Substitutions in a nanobody against a tail assembly chaperone

Target, tail assembly chaperone: MQSLNFKTPLKTYAINNDESTVIKINTTDYSLVERINKLTERTEALVQKYKNMKPEDVTFEIFLDVDKEIRKEIDYVLGAGVSQGAFGDVNCLSICDDGSMIFENFLNCVVPVIVSDIENAHAQQSKHIEKYLNQAKRLAK

Starting nanobody (VHH), numbered sequentially along the chain: QVQLVESGGGLVQAEGSLRLSCLVSGDIYGNYVLGWYRQAPGKQREFVARINSGDSTNYADSVRGRFTISKDNSKKTLYLQMGSLQPEDTAVYYCRLLMSREYWGQGTQVTVSS

In silico complex, binder last:
């Protein structure tokens, strides 16, 4: 088998110091910021639907279904296996001591770091392009 | 629910100083990032400075050495100390909190006269 190799600015993040659970991000792909924003919006919408249900309509199966939906959204955006590594067999809607859900704590942990890294990489690229444009303008005079 | 309220803006002469404050109401946790952005009339909003939960800072090149970002965790307040102000620093300054989502304040006007 022949490997075709090219350079990519891939950054890897370990979750809870578990190097078997990683998120791999191309930090120059600014479209990922929009996908992360949509992930947050979709998971919030799912939770809001769950919270707005009548208590008698909240079944064990709905609780499991919402967990599966949130895990799907996370894995689609952040990578296969990420939700399993982060949450294991624990339902990610489970409440932590501070009253937040486990998946909310996960997102509050990873999103600011990933988004900041992407924004920093984008700012460097824009400054690099601006520098060349300004240099070209000076030389053209 | 998280709300951000900026204060401390105003009119200042060139080479002057000003300190902006941003009060955060609500719960902050995780690997959050607090930052300052600014928008001059007719221009895109631009990054000024940021500080993360671990106190690591980053500045735009245009303000490095003149502005200092800091936070007071007990008061839930973000600060921007602005020195050596120039007319080009005139803008509406916005506070941003980044957690799983971003929150923005309504902004405070800074005007630097020559």
């Amino acid at each position: 088998m022949q490997s075709l190799n090219f350079k990519t600015p891939l950054k890897t993040y370990a979750i809870n110091n578990d190097e078997s659970t990683v998120i791999k991000i191309n930090t120059t792909d600014y479209s990922l910021v929009e996908r992360i924003n949509k992930l947050t919006e979709r998971t919030e919408a799912l939770v809001q639907k769950y919270k707005n249900m009548k208590p008698e309509d909240v079944t064990f199966e709905i609780f499991l279904d919402v967990d599966k939906e949130i895990r799907k959204e996370i894995d689609y955006v952040l990578g296969a296996g990420v939700s399993q590594g982060a949450f294991g067999d624990v339902n990610c809607l489970s409440i932590c001591d501070d009253g937040s859900m486990i998946f909310e704590n996960f997102l509050n942990c990873v999103v600011p770091v990933i988004v900041s890294d992407i924004e920093n990489a984008h700012a460097q690229q824009s400054k690099h392009i601006e520098k060349y444009l300004n240099q070209a303008k000076r030389l053209a005079k | 629910q998280v709300q951000l309220v900026e204060s401390g803006g105003g009119l200042v002469q060139a080479e002057g100083s000003l300190r902006l404050s941003c009060l955060v109401s609500g719960d902050i946790y995780g690997n959050y990032v607090l930052g300052w952005y600014r928008q001059a009339p007719g221009k895109q909003r631009e990054f000024v400075a940021r500080i993360n939960s671990g106190d690591s800072t980053n500045y735009a090149d245009s303000v490095r050495g003149r502005f200092t970002i800091s936070k007071d965790n007990s008061k839930k307040t973000l600060y921007l100390q602005m020195g050596s102000l120039q007319p080009e620093d005139t803008a509406v300054y916005y506070c941003r909190l980044l957690m799983s989502r971003e929150y923005w304040g309504q902004g405070t006007q800074v005007t630097v006269s020559s």

Nothing was tested at the bench, so all structures and effects on binding here are computational predictions.

1. The first variant combined Asn31→Leu in CDR1 with Met99→Phe in CDR3, and it ranked worse than the starting design. Asn31 had hydrogen-bonded to the backbone of target Asn108 and Cys109 while lying against Cys109 and Val113, whereas Met99 only grazed the target. The variant could not be placed reliably. Leucine has no amide for side-chain hydrogen bonds, but the bulkier phenylalanine could also have been responsible.

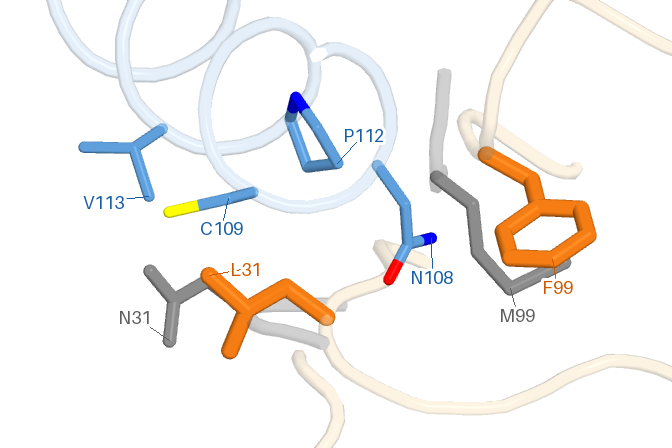
Asn31→Leu and Met99→Phe near target Asn108, Cys109, Pro112 and Val113, with old side chains in gray, new ones in orange and target residues in blue. The close-ups each come from a single predicted structure, whose polar contacts are dashed; the description keeps to bonds found in a majority of the models.

2. Asn31→Met with Tyr32→Val, both in CDR1, was also expected to hurt, and the starting design remained the current lead. Tyr32 had only brushed target Pro112, and the new binding geometry was uncertain. Both variants so far had put a hydrophobic residue at 31, which suggested that the polar amide mattered, although neither isolated it.

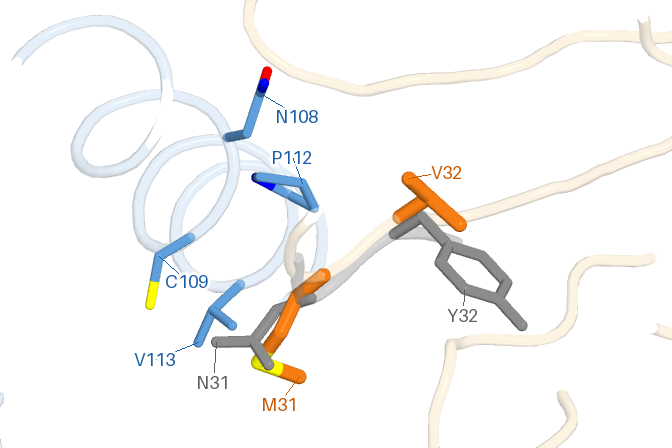
Asn31→Met and Tyr32→Val beside target Asn108, Cys109, Pro112 and Val113.

3. With Tyr29→Arg in CDR1, predicted affinity rose sharply, and this variant became the current lead. The tyrosine had rested against target Asn108 and hydrogen-bonded to it. Arginine reached instead to Asp98, in a target loop, forming a salt bridge and a hydrogen bond to its backbone. A long, positive side chain apparently exploited an acidic partner that tyrosine had left unused.

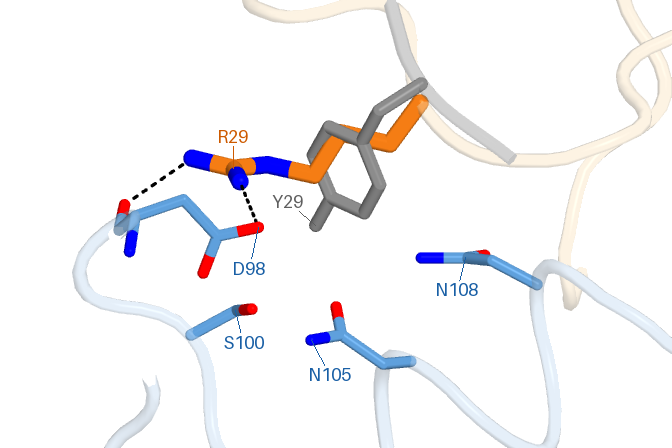
Tyr29→Arg with target Asp98, Ser100, Asn105 and Asn108.

4. Arg96→Glu in CDR3 ranked far worse than the current lead. Arg96 had formed a salt bridge with Glu119 on a target helix, and after the substitution no dependable pose emerged. Reversing the charge presumably turned an attraction into repulsion between carboxylates.

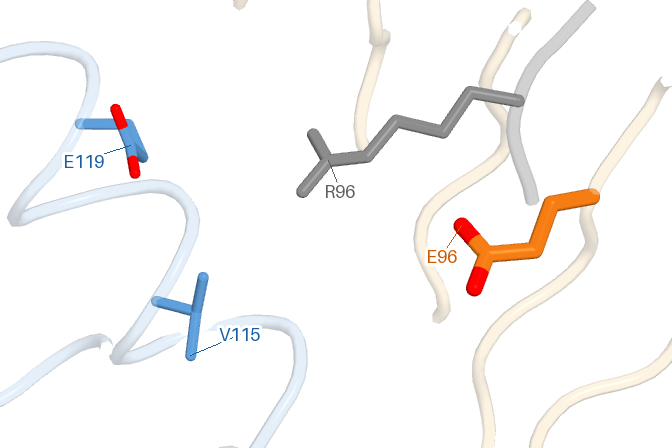
Arg96→Glu near target Val115 and Glu119.

5. Pairing Gly30→Pro in CDR1 with Arg101→Leu in CDR3 caused a large fall in predicted affinity. Leucine kept the arginine's contact with target Thr40 but could not replace its salt bridge to Glu44. Proline, like glycine, only skimmed target Asn108, yet the pose shifted, Arg29 lost its salt bridge to target Asp98, and Asn31 lost its hydrogen bonds to the target backbone. Either the missing charge or a stiffened CDR1 could have caused this.

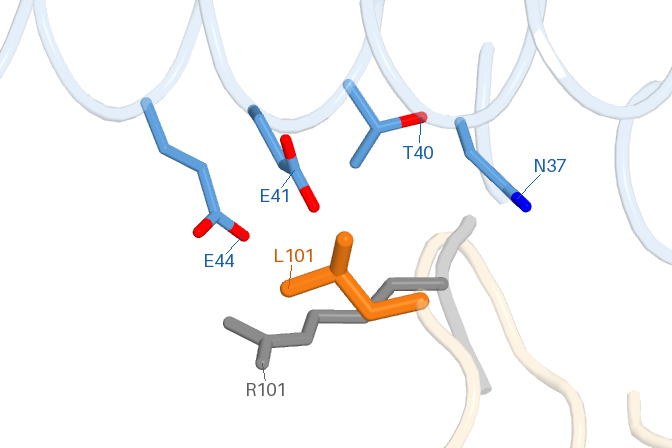
Arg101→Leu with target Asn37, Thr40, Glu41 and Glu44.

6. Leu98→Met and Ser100→Phe, made together in the nanobody's CDR3, were expected to hurt badly. Leu98 had sat against target Pro112 and Val115. The nanobody's Ser100 had made backbone hydrogen bonds with target Thr40 and Asn108, hydrogen-bonded further to Asn108 and nestled against Leu107. No trustworthy complex resulted. An aromatic ring may not fit where serine was so closely surrounded, though the methionine's share could not be separated.

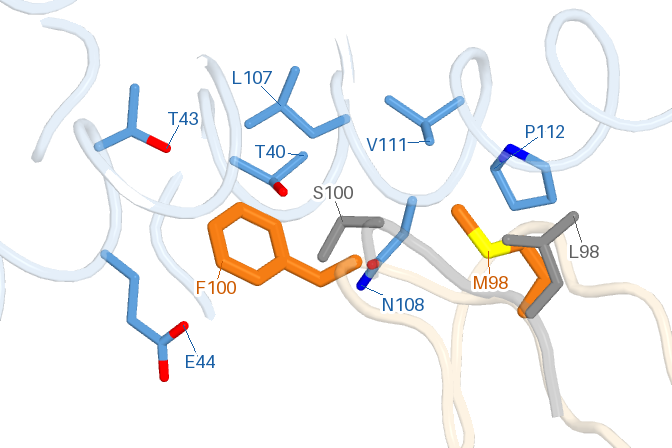
Ser100→Phe and Leu98→Met among target Thr40, Glu44, Leu107, Asn108, Val111 and Pro112.

7. Ser56→Glu with Asn58→Glu in CDR2 left the ranking essentially unchanged, and the current lead was kept. Position 56 had no lasting contact with the target before or after, and position 58 gave up only a marginal one with target Asn120. The added negative charges probably lay too far out to matter.

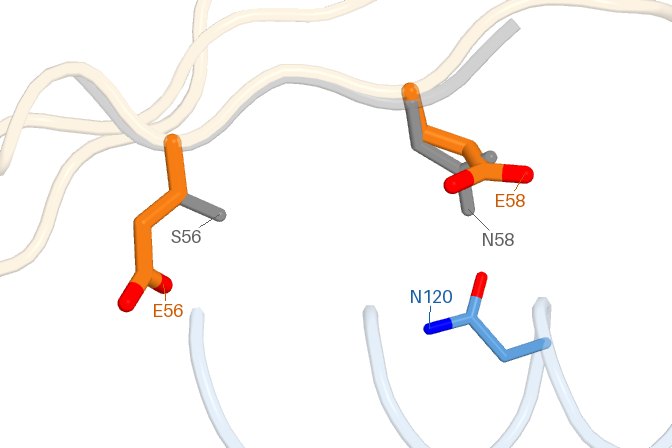
Asn58→Glu and Ser56→Glu with target Asn120.

8. Predicted affinity fell steeply with Gly30→Asn and Arg101→Lys. Lysine preserved the charge but made only a faint contact with target Glu44, losing the salt bridge and the contact with Thr40. Asn30 still just skimmed target Asn108. Arg29 and Asn31 settled against Asn108, with a new backbone hydrogen bond for Asn31, but Arg29's salt bridge and Asn31's original hydrogen bonds disappeared. As in variant 5, both 30 and 101 had changed, so the loss could reflect glycine's backbone freedom, arginine's reach, or both.

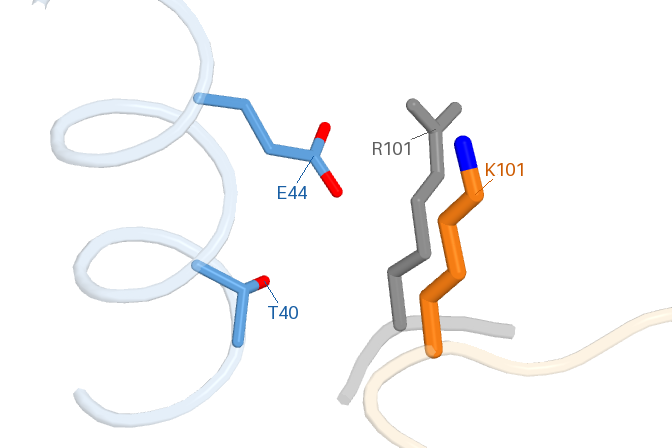
Arg101→Lys with target Thr40 and Glu44.

9. The reversion Arg29→Tyr, combined with Asn58→Glu, ranked much worse. Tyrosine returned to target Asn108, giving up the salt bridge and backbone hydrogen bond with Asp98, while position 58 remained at the fringe of target Asn120. Since variant 3 had isolated the difference at 29, and variant 7 had tolerated Glu58, losing the arginine was the likely cause.

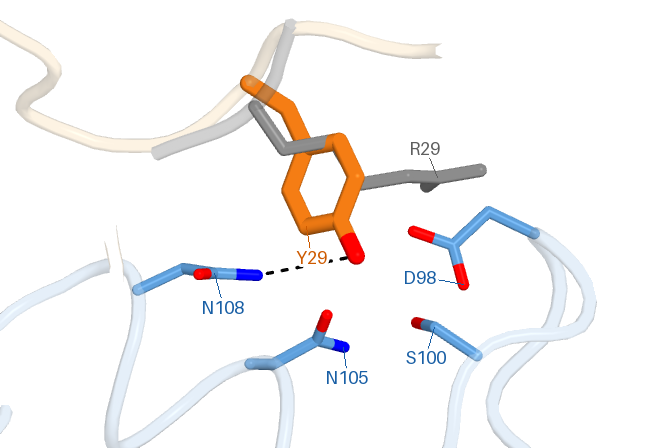
Arg29→Tyr with target Asp98, Ser100, Asn105 and Asn108.

10. Arg29→Asn on its own lowered predicted affinity. The shorter, neutral side chain hydrogen-bonded to target Asn108, as tyrosine had, and no longer engaged Asp98. Taken together, the residues tried here suggested that a hydrogen bond to Asn108 was a poor exchange for the charged interaction with the target loop.

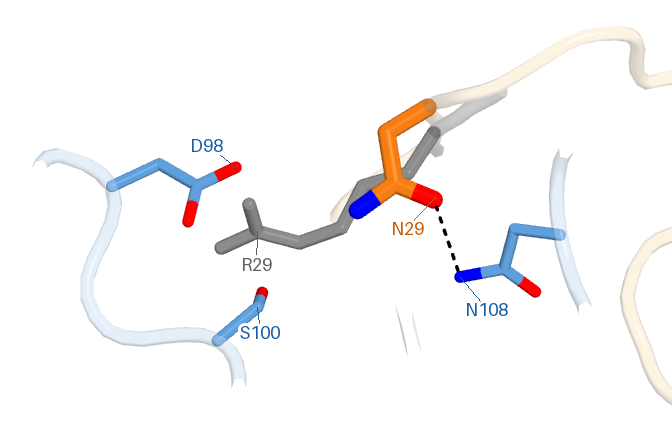
Arg29→Asn with target Asp98, Ser100 and Asn108.

11. Arg50→Asp together with Asn58→Lys in CDR2 was expected to help, and both were carried forward in the new current lead. Arg50, hydrogen-bonded to target Asn120 in the starting design, had only grazed it in the outgoing lead, and aspartate made no persistent contact. Lys58 lay against Asn120, which asparagine had scarcely reached. That closer fit may have contributed, but neither substitution was tried alone, so the gain belonged to the pair.

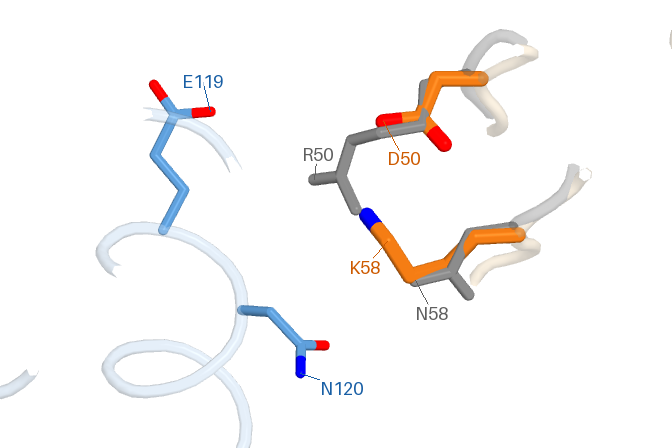
Asn58→Lys and Arg50→Asp near target Glu119 and Asn120.

12. Ser53→Ala in CDR2 made no appreciable difference to predicted affinity and was not retained. Neither side chain held a contact with the target, so removing the hydroxyl seemingly cost the interface nothing and offered it nothing.

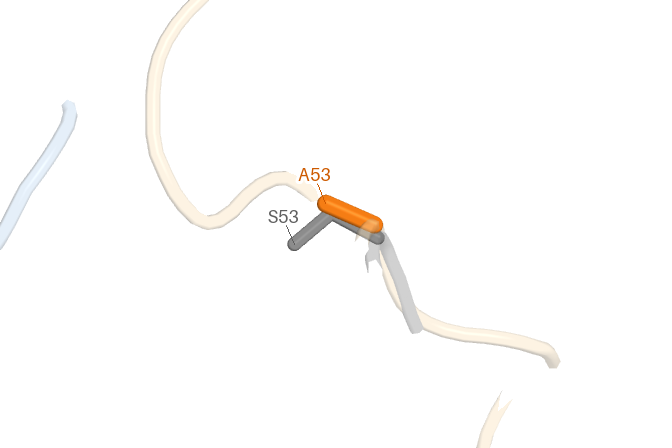
Ser53→Ala, with no target residue close enough to be drawn.

13. The single substitution Leu98→Thr in the nanobody's CDR3 ranked far below the current lead. Leucine had covered the nonpolar side chains of target Pro112 and Val115, and with threonine the complex could not be modelled with confidence. A shorter, partly polar residue probably covered that helical patch poorly. This showed that position 98 was sensitive by itself, although it did not settle methionine's role in variant 6.

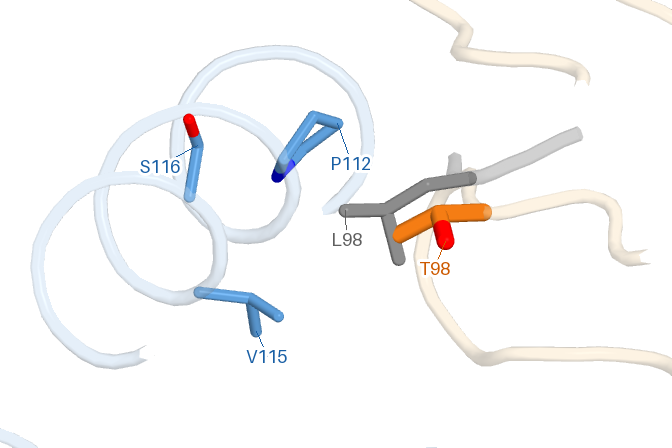
Leu98→Thr facing target Pro112, Val115 and Ser116.

14. Arg96→Ile with Ser100→Tyr, both in CDR3, brought another large drop in predicted affinity. Isoleucine could not form the salt bridge to target Glu119, and tyrosine put a ring where serine had fitted among target Thr40, Leu107 and Asn108. The pose was again unresolved. The result echoed variants 4 and 6, and either the lost charge or the added bulk might have been enough.

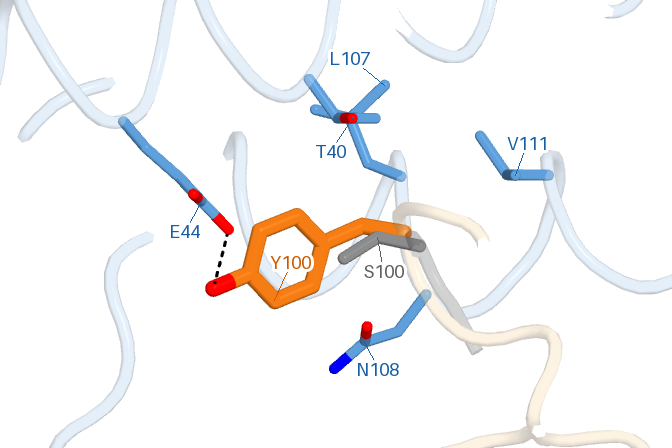
Ser100→Tyr among target Thr40, Glu44, Leu107, Asn108 and Val111.

15. Val33→Thr in CDR1 was expected to hurt considerably, and the current lead stood. Valine had lightly touched target Pro112, while threonine was just as lightly in touch with Ser116. These contacts did not explain so large an effect. Exchanging a methyl for a hydroxyl may have disturbed the nanobody's own local packing, but that was conjecture.

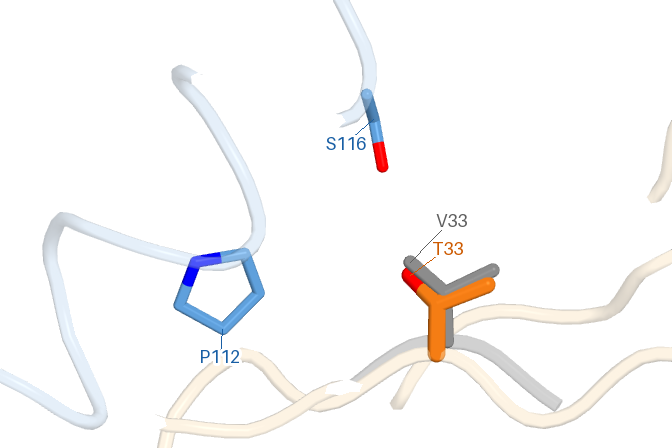
Val33→Thr near target Pro112 and Ser116.

The best design overall was variant 11, carrying Tyr29→Arg, Arg50→Asp and Asn58→Lys. It ranked far better than the starting nanobody, and its interface was predicted with moderate confidence.

Final sequence: QVQLVESGGGLVQAEGSLRLSCLVSGDIRGNYVLGWYRQAPGKQREFVADINSGDSTKYADSVRGRFTISKDNSKKTLYLQMGSLQPEDTAVYYCRLLMSREYWGQGTQVTVSS

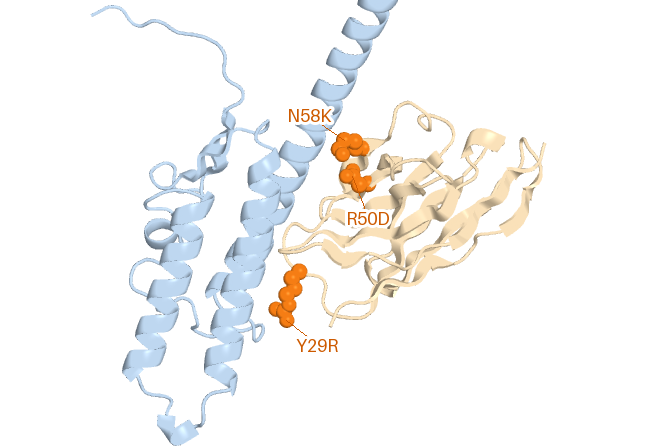
The whole final complex, with the target in pale blue, the nanobody in pale orange and the side chains that differ from the start as orange spheres.

Against this target, the predictions favored arginines paired with acidic side chains around a small hydrophobic patch. Nanobody Arg29 met target Asp98 and, in the final model, also hydrogen-bonded to target Ser100. Arg96 met target Glu119, and Arg101 met target Glu44 and Thr40. The evidence was firmest at 29 and 96, where single substitutions were made. Framework Asp61 formed a salt bridge with target Lys127 but was never varied.

Among the uncharged positions, the predictions favored leucine at nanobody position 98, covering target Pro112 and Val115. They also appeared to favor small polar residues beside target Asn108, namely the nanobody's Asn31 and Ser100, although these were only changed alongside other residues. In CDR2, Asp50 and Lys58 were preferred as a pair, with the lysine against target Asn120, while the changes tried at 53 and 56 seemed to matter little.

The changes to avoid, on these predictions, were neutral residues at 29, loss of the positive charge at 96, and threonine at 98 or 33. With less certainty, so were hydrophobic residues at 31, aromatic rings at 100, and replacing Gly30 and Arg101, even when lysine preserved the charge.